The target is a bacterial protein containing a DUF4253 domain, and the sequence here may be just one domain of it. Its site combines helices rich in methionine and other nonpolar side chains with neighbouring strands and several acidic residues.

Target sequence: MINLEVIKHYQTNGINCDVTTKDVINKLQDWDRRFGVTISDVEHDQVTVYFQTLPDNLQELAIEIYDFCPDVIDQGYGCMDDMLSMMSESSQEINEEIRALLEGVDMDNPDFGLQILANVLKIEQKVSLWWD

The binder is a nanobody with three binding loops, CDR1, CDR2 and CDR3. Residues are numbered sequentially along each chain, without an antibody numbering scheme.

Starting binder: QVQLVESGGGSAQPGGSLRLSCAVSGSWFFVLRMGWFRQAPGKQRELVARIKRRRGTTNYADSVKGRFTISRDNGWNTVYLQSNSLKPEDSAVYYCNVRIFTLLEHIPVHYWGQGTQVTVSS

In silico complex, binder last:
Amino acid sequence: MINLEVIKHYQTNGINCDVTTKDVINKLQDWDRRFGVTISDVEHDQVTVYFQTLPDNLQELAIEIYDFCPDVIDQGYGCMDDMLSMMSESSQEINEEIRALLEGVDMDNPDFGLQILANVLKIEQKVSLWWD
Amino acid sequence: QVQLVESGGGSAQPGGSLRLSCAVSGSWFFVLRMGWFRQAPGKQRELVARIKRRRGTTNYADSVKGRFTISRDNGWNTVYLQSNSLKPEDSAVYYCNVRIFTLLEHIPVHYWGQGTQVTVSS
């Protein structure tokens, strides 16, 4: 069973998104049972989750993450279009790491952020959750 | 890499004003919130003011409410602190602090400026 004393210490939550500390603990316990997880970078409104195993359907996990922590997309990977526009205006090239995140992603699809998150899960085997 | 540059500090008389600025530079980031902290000698660093990108929500320390105003440019690259009605107890080093999501690290990270001195005569 995962040790979540650090979550209790910080009272980590997303109260602005109606996610309580108890909800965070329950989700992490559920993910630990399903995937095996460890955590790091814990703050009052932030936790990073590392997955020991991943499901075959990464899009489904990405949707589950978005439902639990909207900022991963709404203030994160769903802002990739803005970041790309900024880089294009500055004539900077896209490096290899960014290209890997965009592999197979349709940037014209309104759900491109979820597609990017699925790639992040595959490449990094982690997600940082935060509620602003 | 993300870098922060503060400016606008200096000396003021009681009742005077200063405007602090903090510019954020770097690549592949999305600013989540920006703010100012301060630290007087022998004291702990304390929040002065913060502005969040979501909804533009602001928070102020009680000691500065009604006297200080936090703002930012449209691009979220620069945060400002308009510091009015300054008092000697406002003397401190003021630090810009930003919370940024970066694609390089895939995690929100806090970045701190170098600090800028504000000195209000007693």

All structures and binding effects here are computed rather than measured, and may be mistaken. Each variant makes two substitutions in the best design so far and is compared with it.

## Variant 1

Q: What happens with phenylalanine 30 to arginine and leucine 32 to phenylalanine, both in CDR1?

A: The predicted loss is large. Arg30 keeps phenylalanine's contacts with target Gln75 and Cys79 but loses Met83, while Phe32 stays on target Trp130 and trades Gln75 for Asp132. Lost nonpolar contact or a bulkier residue 32 could be responsible.

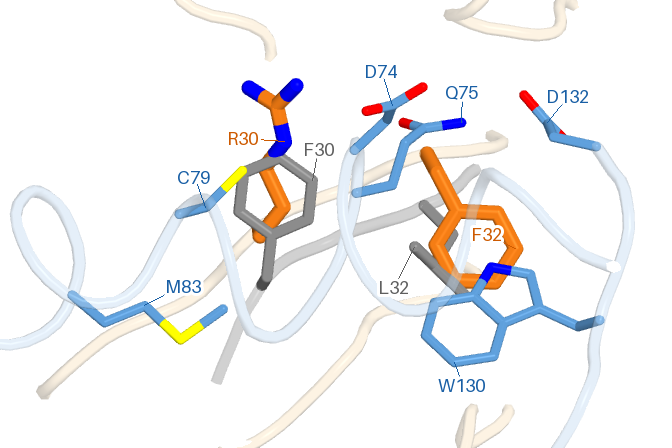
Arg30 and Phe32 near target Cys79 and Trp130, with old side chains gray, new ones orange and target residues blue. In every panel, a dashed line is a polar contact in that particular model; a bond that most other predictions lack is treated as absent in the text.

## Variant 2

Q: How do phenylalanine 30 to valine in CDR1 and phenylalanine 101 to leucine in CDR3 fare?

A: The variant ranks far lower and has no reliable pose. The original rings cover the target's helical surface from Gln75 to Met83, and smaller side chains may cover it poorly.

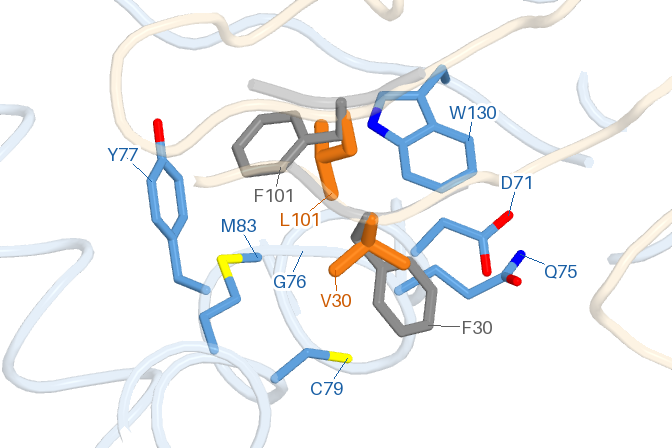
Val30 and Leu101 laid onto the earlier pose, near target Gln75, Tyr77 and Met83.

## Variant 3

Q: What follows from arginine 33 to glycine in CDR1 and isoleucine 107 to glutamate in CDR3?

A: Predicted binding is about unchanged. The pose shifts, and binder position 33 loses its salt bridges to target Asp45 and Asp132. Glu107 replaces packing against target Asp41 and Ser128 with a hydrogen bond to Ser128, but approaches the like-charged Glu124. The tie suggests those bridges are dispensable.

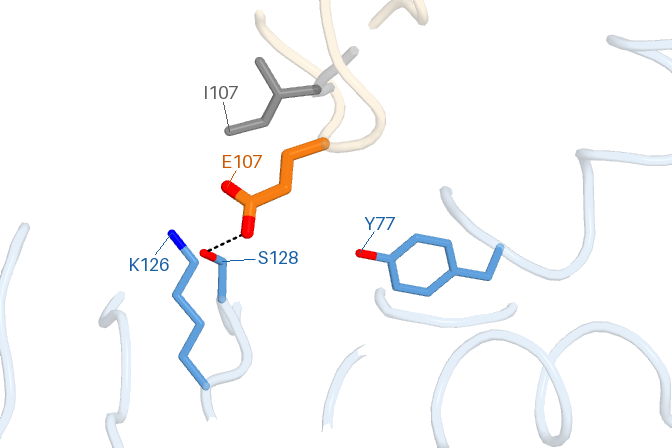
Glu107 near target Lys126 and Ser128, with the old binder laid onto the new pose.

## Variant 4

Q: What about leucine 32 to tyrosine in CDR1 with lysine 52 to isoleucine in CDR2?

A: By the model, this variant is far less likely to bind, and its placement is uncertain. Leu32 rests against target Gln75 and Trp130, where a ring may not fit. Isoleucine also removes a positive charge near target Asp132.

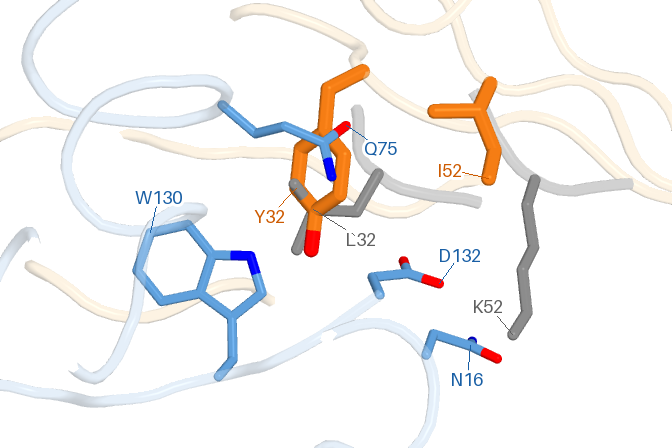
Tyr32 and Ile52 with target Asn16, Gln75, Trp130 and Asp132.

## Variant 5

Q: How does leucine 32 to phenylalanine combine with isoleucine 107 to asparagine?

A: It scores far below the starting design, with no dependable pose. Binder position 107 has already accepted a polar residue, so suspicion falls on the ring at 32, beside target Trp130.

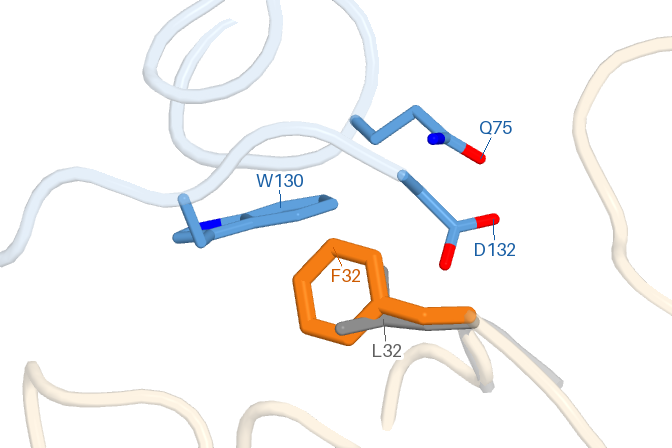
Phe32 laid onto the earlier pose, near target Gln75, Trp130 and Asp132.

## Variant 6

Q: What comes of lysine 52 to glycine in CDR2 and leucine 103 to arginine in CDR3?

A: The modelled interaction gets much weaker. Leu103 nestles among target Tyr77, Met80, Met83 and Ile98. In a shifted pose, Arg103 abandons them for hydrogen bonds with target Glu93 and Asn95, suggesting that this greasy patch rejects charge. Binder position 52 makes little contact either way.

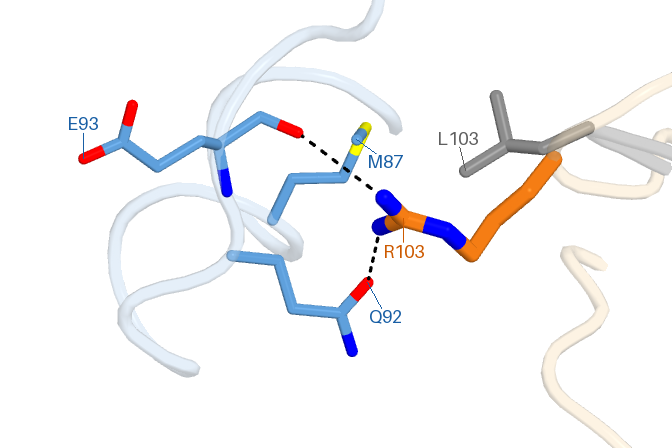
Arg103 near target Met87, Gln92 and Glu93, with the old binder laid onto the new pose.

## Variant 7

Q: What is the effect of tryptophan 28 to tyrosine in CDR1 and arginine 54 to lysine in CDR2?

A: This is a predicted gain, and both substitutions are kept. Tyr28 retains tryptophan's packing against target Met87 and Ile98 and adds hydrogen bonds to the backbone of Glu93 and Asn95. Lys54 preserves the salt bridge to target Asp71. The new bonds may explain the gain, though neither substitution is tested alone.

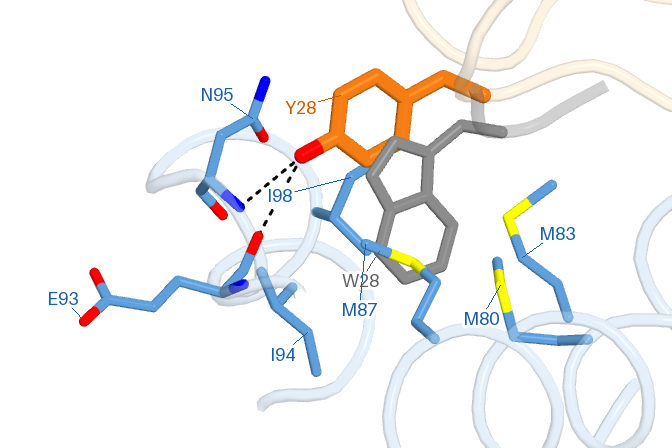
Tryptophan 28 to tyrosine, beside target Met87, Glu93, Asn95 and Ile98.

## Variant 8

Q: How do arginine 33 to tyrosine and leucine 103 to tyrosine perform?

A: The variant ranks higher and becomes the best design so far. Tyr103 keeps leucine's contacts with target Tyr77, Met80 and Met83, loses Ile98, and hydrogen-bonds to the backbone of Gly76. Tyr33 gives up arginine's salt bridges, but binder Lys52 now pairs with target Asp132. A ring with a polar tip plausibly suits position 103.

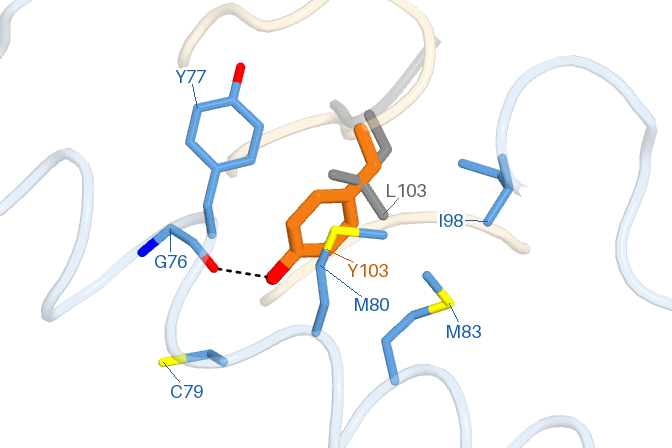
Leucine 103 to tyrosine, among target Gly76, Tyr77, Met80 and Met83.

## Variant 9

Q: What do tyrosine 33 to glutamate and isoleucine 107 to leucine do?

A: The ranking hardly moves, so neither is kept. Tyr33 only grazes target Asp132, and Glu33 brings a like charge near it. Leu107 touches target Asp41 but loses Ser128. Both binder positions appear tolerant.

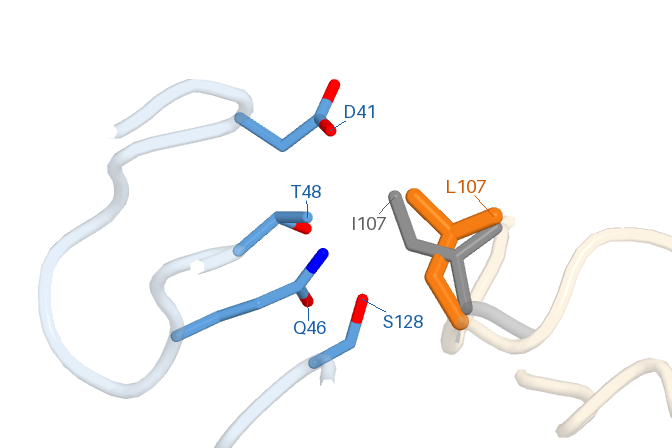
Isoleucine 107 to leucine, near target Asp41 and Ser128.

## Variant 10

Q: Where do arginine 53 to tyrosine in CDR2 and tyrosine 103 to methionine leave the design?

A: It scores far below the best design so far. Met103 still meets target Tyr77, Met80 and Met83 but loses the hydrogen bond to Gly76, which may matter. Binder position 53 also loses its charge and its faint contact with target Gln75.

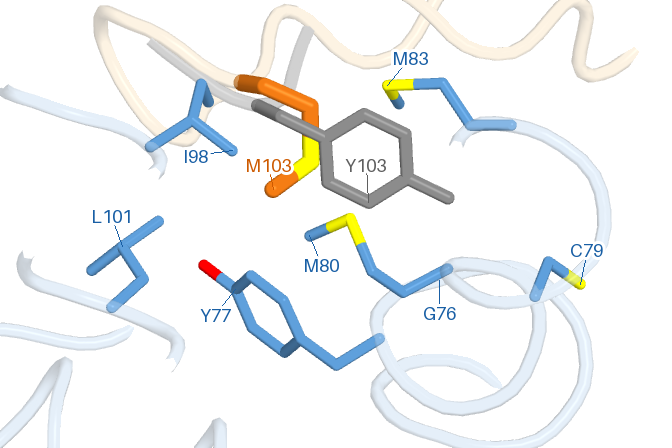
Tyrosine 103 to methionine, among target Gly76, Tyr77, Met80 and Met83.

## Variant 11

Q: What happens with tyrosine 28 to asparagine and phenylalanine 101 to glutamate?

A: A large predicted loss follows. Asn28 leaves the patch around target Met87 and Ile98 and merely brushes Gln92, while Glu101 loses target Gly76 and Tyr77. The pose shifts, breaking the salt bridges of binder Lys52 and Lys54. Polar side chains seem poor replacements for these rings.

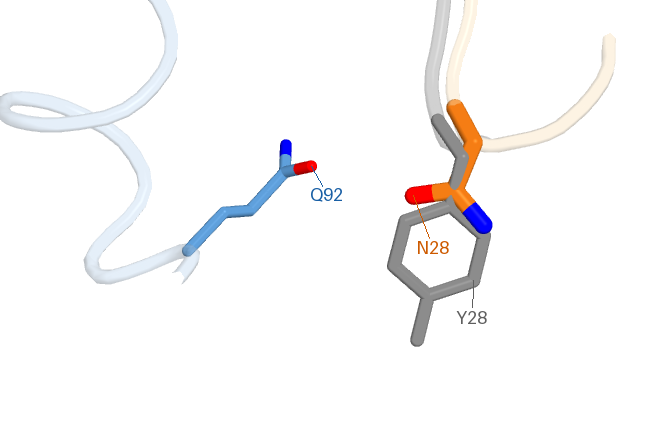
Asn28 near target Gln92, with the old binder laid onto the new pose.

## Variant 12

Q: How does phenylalanine 30 to arginine fare with proline 108 to tyrosine in CDR3?

A: The modelled interaction gets stronger, and both are carried forward. Arg30 stays against target Cys79 and forms a salt bridge with Asp82, absent in variant 1. Where proline touched target Gln46 and Trp130, Tyr108 lies along the strand at Ser128, Leu129 and Trp130. Binder Tyr33 now reaches Trp130 too. Either the charge pair or the extra packing could account for the gain.

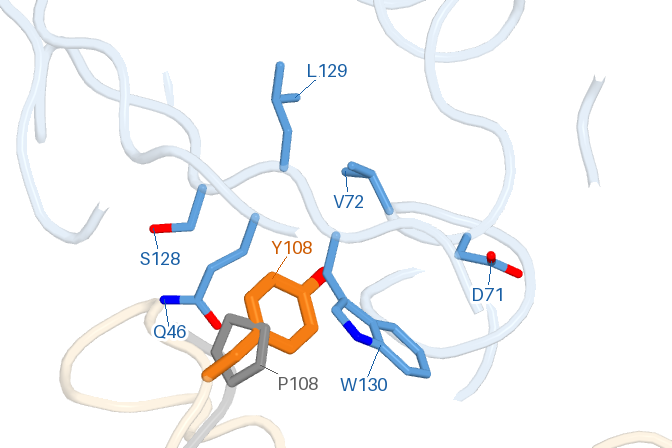
Proline 108 to tyrosine, beside target Ser128, Leu129 and Trp130.

## Variant 13

Q: What about histidine 106 to tyrosine and tyrosine 108 to valine, both in CDR3?

A: The variant ranks much lower. Tyr106 keeps histidine's packing with target Leu101, Val120 and Glu124 but loses the hydrogen bonds to Tyr77 and Ser128. Val108 gains backbone hydrogen bonds, yet packs only against target Trp130. Histidine's bonding, the ring at 108, or both may be important.

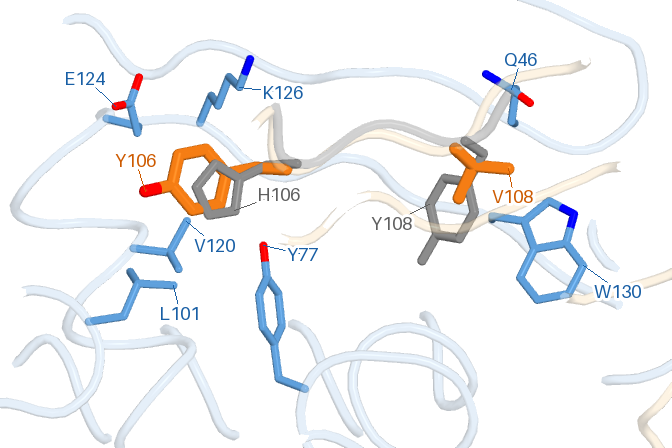
Tyr106 and Val108 near target Tyr77, Val120 and Trp130.

## Variant 14

Q: What results from leucine 32 to phenylalanine and tyrosine 33 to phenylalanine?

A: By the model, binding is far less likely. Phe32 touches target Trp130 as leucine does, while Phe33 loses tyrosine's contact with it. These small changes hardly explain the drop, though it echoes earlier variants with a ring at 32.

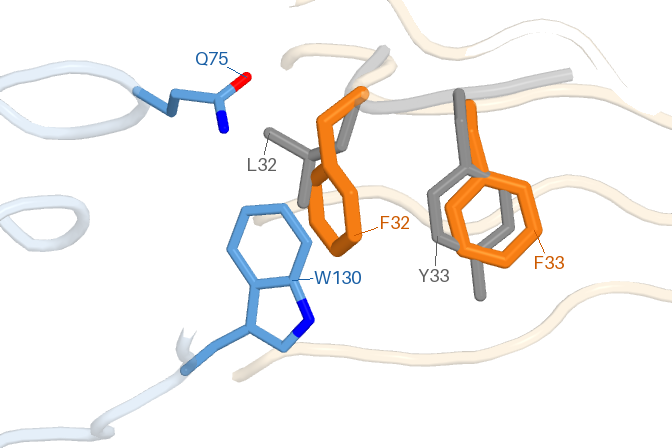
Phe32 and Phe33 with target Gln75 and Trp130.

## Variant 15

Q: How do tyrosine 28 to lysine and leucine 32 to tryptophan fare?

A: The predicted loss is large, and no trustworthy pose emerges. Lysine puts a charge where a ring meets target Met83, Met87 and Ile98, and tryptophan adds bulk beside target Trp130. Either could be disruptive.

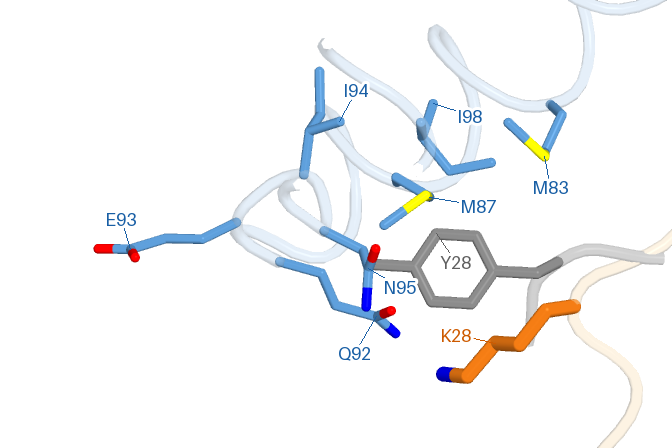
Lys28 laid onto the earlier pose, near target Met83, Met87 and Ile98.

## Variant 16

Q: What follows from tyrosine 108 to phenylalanine and histidine 110 to lysine in CDR3?

A: The variant scores about level, and neither is adopted. Phe108 still packs against target Ser128 and Trp130, trading Leu129 for Val72, so the hydroxyl seems optional. Lys110 turns a hydrogen bond with target Glu43 into a salt bridge without evident benefit.

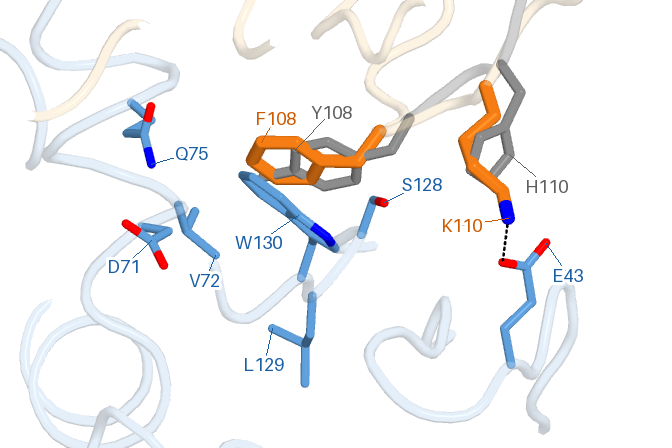
Phe108 and Lys110 near target Glu43, Val72 and Trp130.

## Variant 17

Q: What is the effect of tyrosine 28 to phenylalanine with leucine 104 to isoleucine in CDR3?

A: Predicted binding stays much the same, so the design is unchanged. Phe28 keeps tyrosine's packing but loses the hydrogen bonds to target Glu93 and Asn95. Ile104 meets target Ile98 as leucine does. This suggests that the ring at 28 matters more than those bonds, tempering the explanation for variant 7.

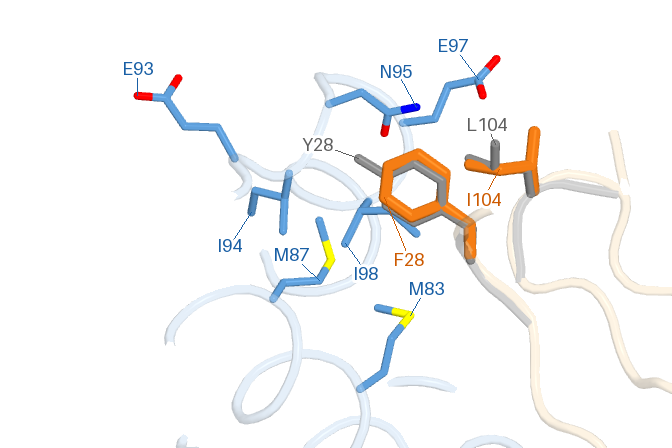
Phe28 and Ile104 near target Met87, Asn95 and Ile98.

## Variant 18

Q: How do arginine 30 to lysine and phenylalanine 101 to leucine perform?

A: The variant ranks lower. Lys30 touches target Gln75 and Cys79 but lacks the salt bridge to Asp82, and Leu101 keeps target Gly76 but loses Tyr77. Arginine's longer reach and phenylalanine's broad face may both help.

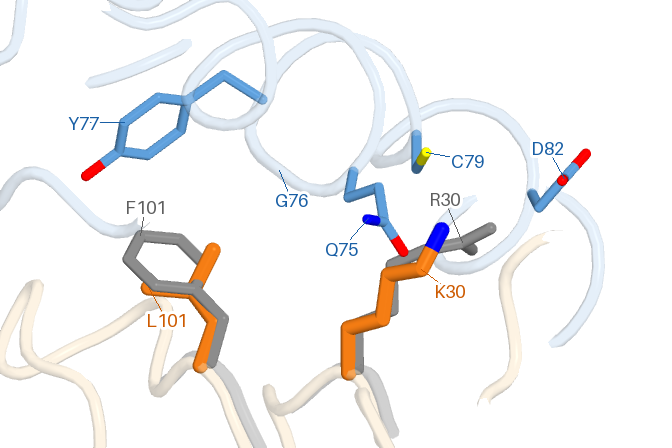
Lys30 and Leu101 near target Gly76, Tyr77 and Asp82.

## What the target wants

The best design overall is variant 12, which ranks far above the start and has a confidently predicted interface. It carries the new residues Tyr28, Arg30, Tyr33, Lys54, Tyr103 and Tyr108.

Final binder: QVQLVESGGGSAQPGGSLRLSCAVSGSYFRVLYMGWFRQAPGKQRELVARIKRKRGTTNYADSVKGRFTISRDNGWNTVYLQSNSLKPEDSAVYYCNVRIFTYLEHIYVHYWGQGTQVTVSS

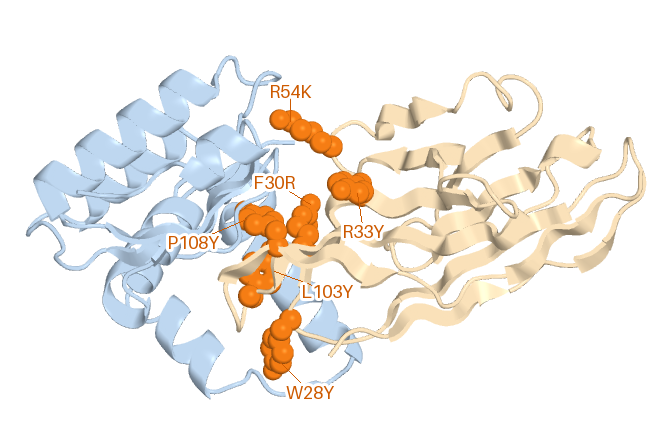
The final complex, with the target pale blue, the binder pale orange and changed side chains as orange spheres.

Because substitutions come in pairs, each position's preference is an inference. The predictions favor aromatic rings in the binder: tyrosine or phenylalanine at 28 against target Met87 and Ile98, phenylalanine at 101 against Gly76 and Tyr77, tyrosine at 103 among Tyr77, Met80 and Met83, and tyrosine or phenylalanine at 108 against Trp130. They also favor keeping binder Leu32 beside target Trp130, and binder His106 hydrogen-bonded to target Tyr77.

Around this core, the favored design pairs binder Arg30 with target Asp82, Lys52 with Asp132, Lys54 with Asp71, and Arg99 with Glu43 and Asp45. Binder positions 33 and 107 appear more forgiving. The predictions argue against a ring at binder position 32, a smaller side chain at 101, and charge at 28, 101 or 103.